# Nanobody variants against a molybdopterin synthase sulfur carrier subunit

The target was the molybdopterin synthase sulfur carrier subunit from Planctomycetota.

Target sequence: MIRVEFYGIARARAGVAQVDIEAATLGAAVNLLGQKFPDLASECFQGQQLRSGYLANINGQQFTTDASHQLLDGDNLLILSADAGG

Starting nanobody, numbered sequentially along the chain: QVQLVESGGGLVQAGGSLRLSCTASGRTSSILVMAWFRQAPGKERDRVSAIIVSVGYPWYHDSVKGRFTISRDNAKNTVYLQMNSLKPEDTAVYYCAASSGNEVRYPEDYDYWGQGTQVTVSS

All structures and binding effects described here were predicted by computation, and none was measured in a laboratory.

## 1. Y57E

Replacing the binder's Y57 with glutamate gave a variant that ranked far worse than the starting design. In CDR2, the tyrosine had rested against target G60 and L78 and hydrogen-bonded to target N76. With glutamate, no reliable binding pose emerged. Losing the ring probably hurt, as may placing a negative charge near the target's E5.

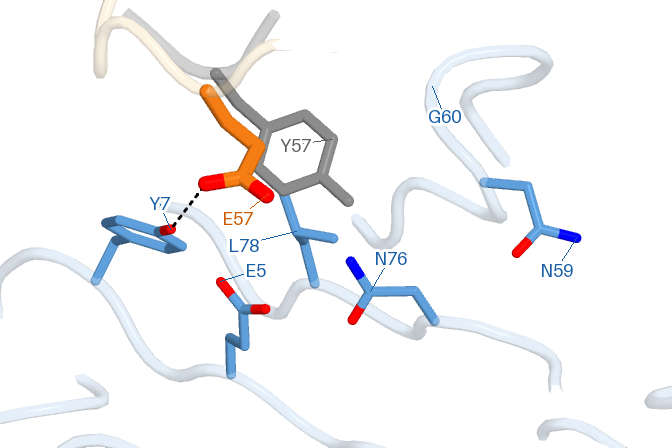
Y57E near target E5, N76 and L78, with the old side chain gray, the new one orange and target residues blue. In every panel, a dashed line is a polar contact in that particular model; the text counts only contacts that most of the models share.

## 2. W59M and R105I

Together, W59M and R105I left the ranking essentially unchanged, so the starting design remained the incumbent. Both original residues, in CDR2 and CDR3 respectively, had lain against target Q61. Methionine touched target G60 instead, while isoleucine kept the Q61 contact. Neither the indole nor the positive charge seemed essential at this stage.

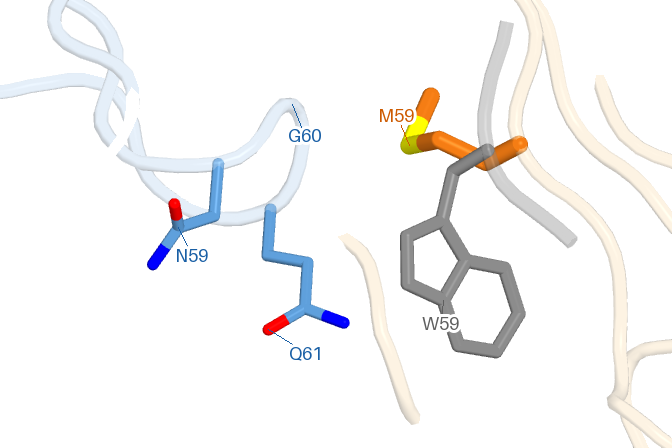
W59M beside target N59, G60 and Q61.

## 3. Y57D and G101I

The variant carrying Y57D and G101I ranked far worse. It could not be placed on the target with confidence. Aspartate removed the tyrosine ring and again brought an acid near target E5, while isoleucine added bulk to a CDR3 glycine that had only grazed target F63. Either replacement could have been responsible.

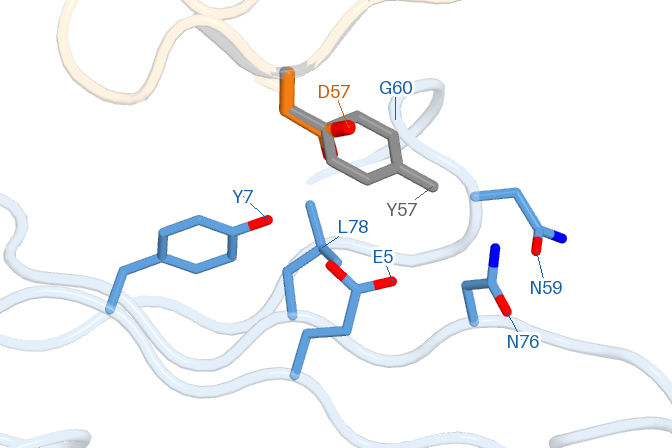
Y57D superposed on the earlier design's pose, near target E5, N76 and L78.

## 4. I52V and Y57P

Combining I52V with Y57P also ranked far worse than the incumbent. The binder's I52, in CDR2, had packed against target N57 and F63, and the variant had no trustworthy pose to compare. Valine shortened that side chain, while proline removed the tyrosine and constrained the backbone. Their effects could not be separated.

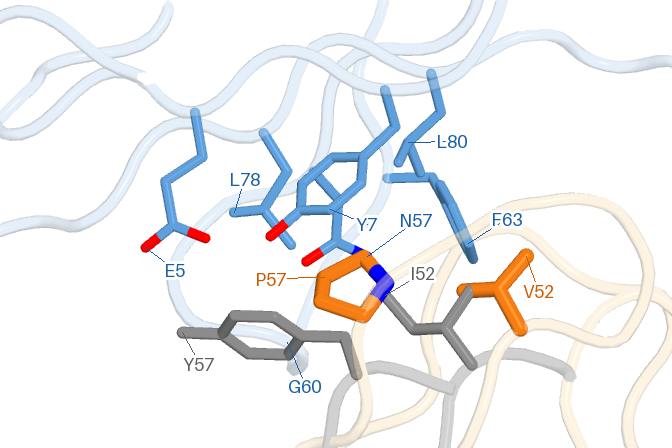
Y57P and I52V among target Y7, N57, G60, F63 and L78.

## 5. L32R

L32R, in CDR1, was predicted to bind more tightly and became the incumbent. Arginine lay against target F63 just as leucine had, and the binder's V55 gained a contact with target L80. Arginine's long stem and flat, charged tip can both sit well on an aromatic ring, though a small shift in the overall fit might equally explain the gain.

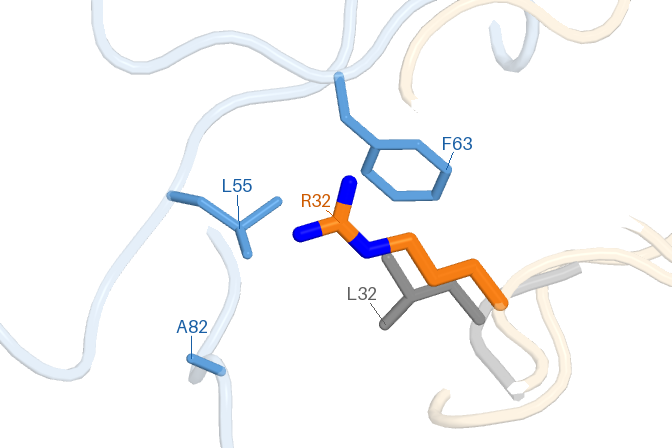
L32R beside target L55, F63 and A82.

## 6. R32W

With R32W at the same position, the design ranked far worse. Tryptophan kept the contact with target F63 and also reached target L55, A82 and G85, so the contacts alone did not explain the loss. The rigid indole may have fitted less comfortably than leucine or arginine. Touching more of the target was no guarantee of a better design.

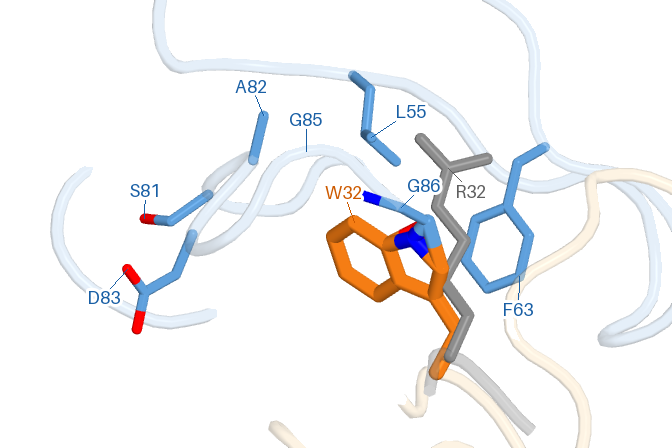
R32W among target L55, F63, A82 and G85.

## 7. W59Y and N102L

Predicted binding was far weaker with W59Y and N102L. In the incumbent, the binder's W59 met target Q61, while its N102 in CDR3 packed against target F63 and shared a backbone-to-backbone hydrogen bond with it. The variant's placement was uncertain. Leucine could in principle make the same backbone bond, so it may have disturbed the loop's shape, but the tyrosine could also have been at fault.

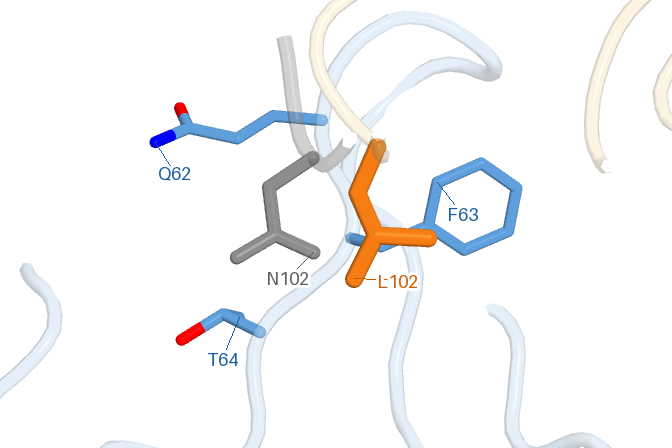
N102L overlaid on the earlier design's pose, beside target Q62, F63 and T64.

## 8. I52Y and R105G

I52Y paired with R105G ranked far worse. No dependable pose was found. A tyrosine might have crowded the space that isoleucine filled against target N57 and F63, and glycine removed the side chain that had touched target Q61.

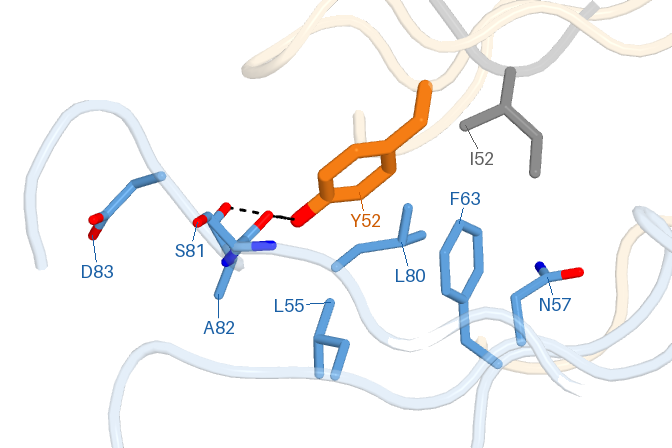
I52Y near target L55, N57, F63 and L80.

## 9. Y57V

On its own, Y57V ranked worse. Valine kept contact with target L78 and picked up target Y7, but gave up the tyrosine's contact with target G60 and hydrogen bond to target N76. The binder's framework residue R47 gained a hydrogen bond to the G60 backbone, apparently without making up the difference. This site seemed to want more reach or polarity than valine offered.

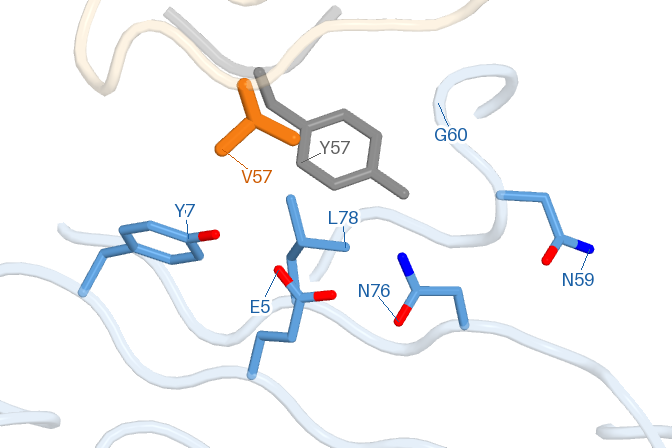
Y57V near target Y7, G60, N76 and L78.

## 10. I52T and R105Y

A far worse ranking followed from I52T with R105Y. Threonine touched target G60 in place of isoleucine's partners, target N57 and F63, whereas tyrosine preserved the contact with target Q61. That made the smaller, more polar residue at binder position 52 the likelier cause, although it was not tested alone.

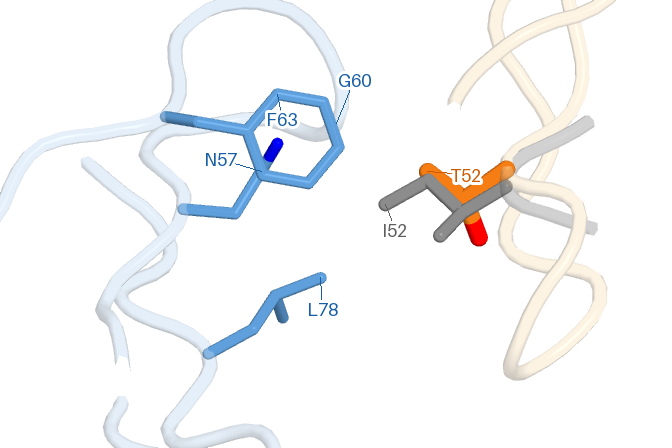
I52T among target N57, G60, F63 and L78.

## 11. V55L

The CDR2 replacement V55L was predicted to bind more weakly. Leucine met the same hydrophobic pair as valine, target Y7 and L80, so the contacts offered no clear reason. Shape may have mattered, because valine branches at the beta carbon and leucine branches one carbon farther out.

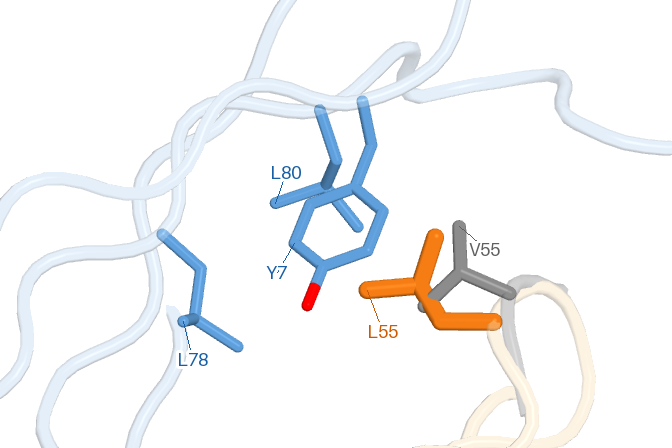
V55L beside target Y7, L78 and L80.

## 12. V55I and E103S

V55I together with E103S ranked better, and both were carried forward in the new incumbent. Isoleucine stayed on target Y7 and L80, adding a carbon while keeping valine's beta branch. In CDR3, serine only brushed target Q61 and Q62, as glutamate had in the previous incumbent, and the binder's R105 gained a hydrogen bond to Q61. Better hydrophobic filling, removal of the acid, or both could have helped.

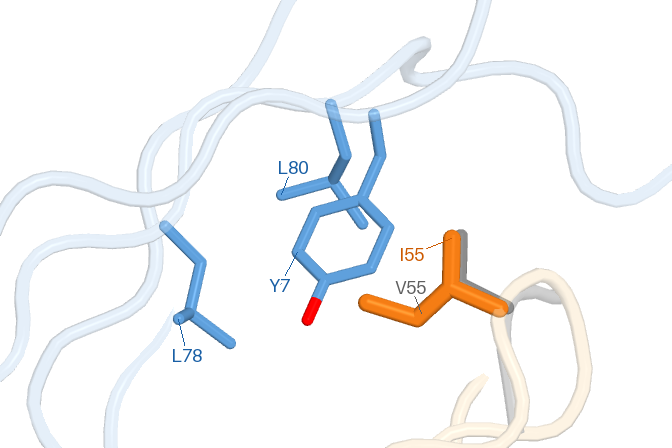
V55I against target Y7, L78 and L80.

## 13. S54Y

Introducing S54Y in CDR2 made the design rank worse. Serine had scarcely reached target L80 and A84, whereas tyrosine packed against both and hydrogen-bonded to the backbone of target S81. However, the binder's I55 lost its own contact with L80. The new ring seemed to have displaced a neighbor that used this surface better.

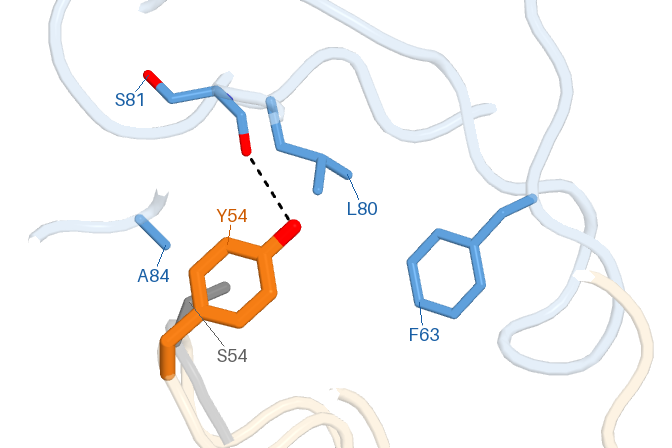
S54Y near target F63, L80, S81 and A84.

## 14. V33I and R105Q

The pair V33I and R105Q was predicted to bind more weakly than the incumbent. Glutamine retained both the packing and the hydrogen bond that arginine had made with target Q61. In CDR1, valine had sat firmly on target F63, but isoleucine only skimmed it and target G60, while the binder's V104 gained contact with F63. A poorer fit at binder position 33 was plausible, though the lost charge could also have counted.

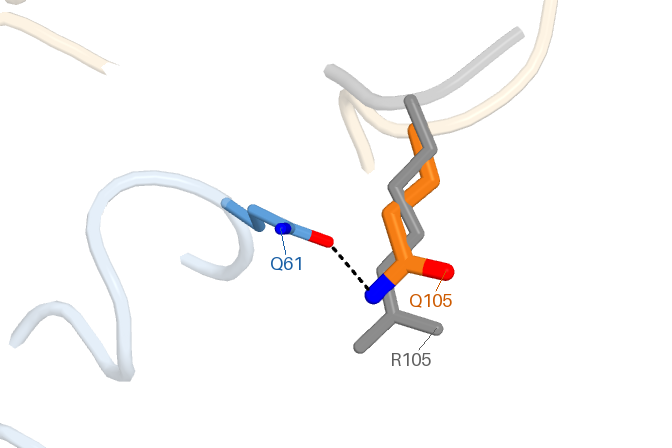
R105Q beside target Q61.

## 15. S54Y and N102G

When S54Y was combined with N102G, the result again ranked worse. Tyrosine once more contacted target L80, A84 and the S81 backbone, and the binder's I55 again lost L80. Glycine kept the backbone hydrogen bond with target F63 but gave up asparagine's packing there. Since S54Y had ranked worse by itself, the glycine's contribution was unclear.

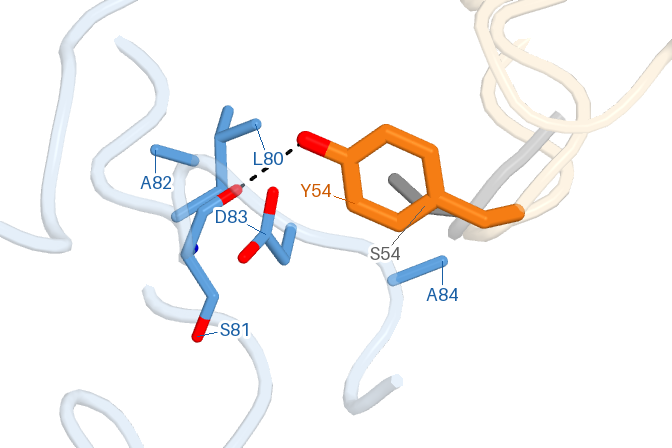
S54Y alongside target L80, S81, A82 and A84.

## 16. Y57R and S100N

Y57R with S100N was predicted to bind more tightly, and this variant took over as the incumbent. Arginine kept the contact with target L78 and traded the tyrosine's contacts with target G60 and N76 for a salt bridge to target E5. Binder position 100, in CDR3, had no consistent target contact before or after.

Nearby, the binder's R47 gained a hydrogen bond to the target's G60 backbone, its W59 moved from target Q61 to target N59 and G60, and its R105 lost the hydrogen bond to Q61. The salt bridge was the most likely source of the gain, consistent with the poor showing of acids here, although an indirect effect of S100N remained possible.

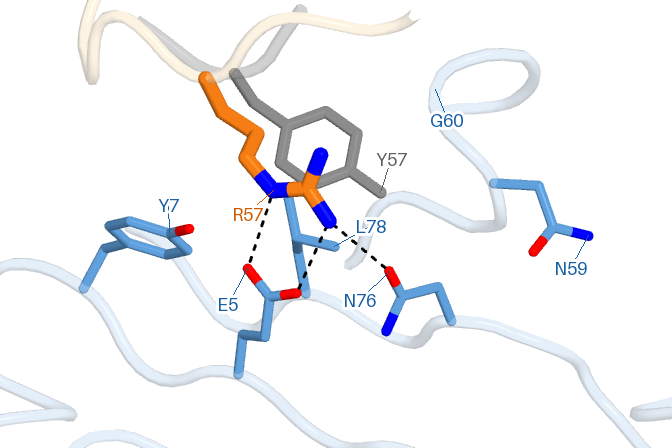
Y57R near target E5, N59, G60, N76 and L78.

## 17. R57Y and S103E

Restoring the original residues through R57Y and S103E ranked far worse. Tyrosine recovered its old contacts but could not form the salt bridge to target E5. Glutamate lost a hydrogen bond to target Q62 that serine made in the incumbent. The binder's W59 returned to target Q61, and its R47 let go of target G60. The binder's N100 was still present, so it was evidently not enough to sustain the gain.

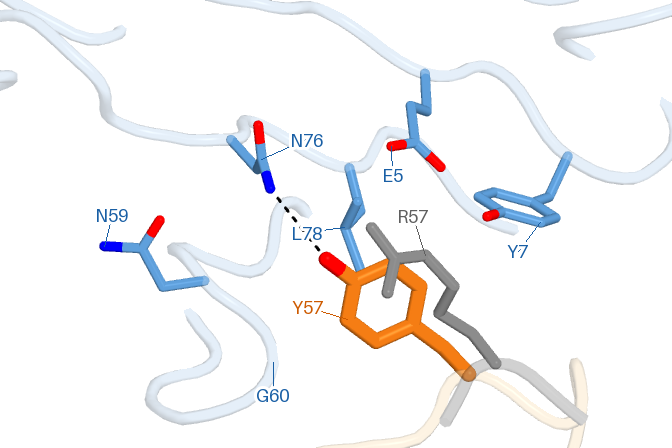
R57Y beside target E5, G60, N76 and L78.

## 18. R57L and G101S

R57L and G101S together were predicted to bind far more weakly. Leucine lost the salt bridge to target E5 and made only glancing contact with target Y7 and L78. Serine, like glycine, hardly touched target F63. The binder's R47, I52 and W59 also lost contacts with target G60, N57 and N59, respectively. This suggested that the arginine had helped seat the surrounding interface, though G101S might have contributed to the loss.

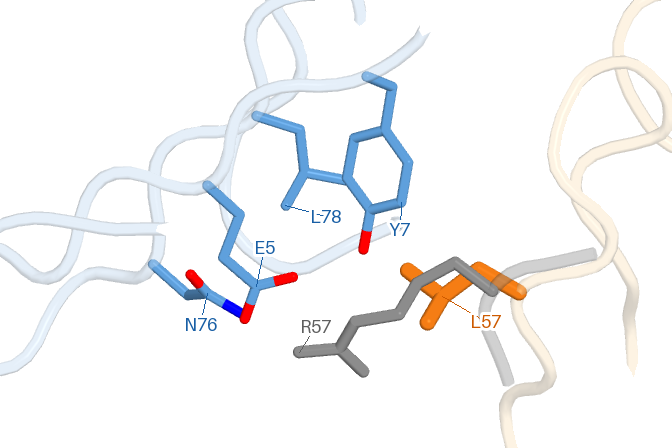
R57L near target E5, Y7, N76 and L78.

## The resulting design and the target's preferences

The best design overall was variant 16, which carried L32R, V55I, Y57R, S100N and E103S. It ranked far better than the starting nanobody and had a confidently predicted interface.

Final sequence: QVQLVESGGGLVQAGGSLRLSCTASGRTSSIRVMAWFRQAPGKERDRVSAIIVSIGRPWYHDSVKGRFTISRDNAKNTVYLQMNSLKPEDTAVYYCAASNGNSVRYPEDYDYWGQGTQVTVSS

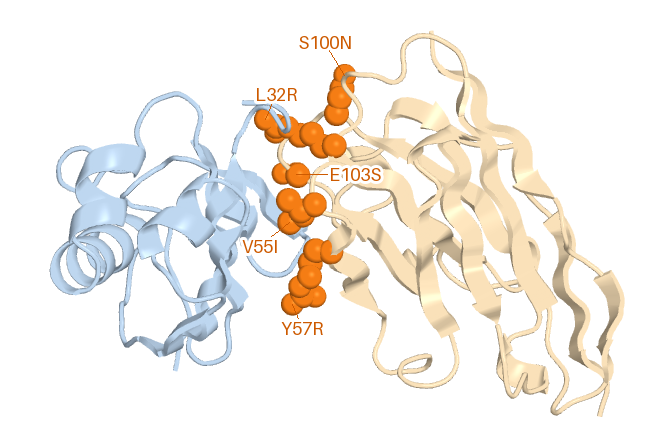
The whole final complex, with the target pale blue, the binder pale orange and side chains that differ from the start as orange spheres.

The predictions favored a binder that surrounded target F63 with well-fitting side chains: arginine at position 32, valine at 33, isoleucine at 52 and asparagine at 102. In CDR2, they favored a beta-branched hydrophobic residue at 55 against target Y7 and L80, and a long, positive arginine at 57 that lay on target L78 and reached E5. The binder's R47 and W59 covered the neighboring loop around target G60.

Along the target's Q61 to F63 strand, the favored CDR3 made backbone hydrogen bonds through N102 and V104, with a small polar serine at 103 bonding to target Q62. Binder position 105 seemed less demanding, since several side chains kept contact with target Q61.

The predictions argued against acids or short aliphatic residues at binder position 57, tryptophan at 32, tyrosine at 54 and leucine at 55. Variants that altered I52, V33, G101 or N102 also ranked worse, but each carried another replacement, so the case for preserving those residues was less certain.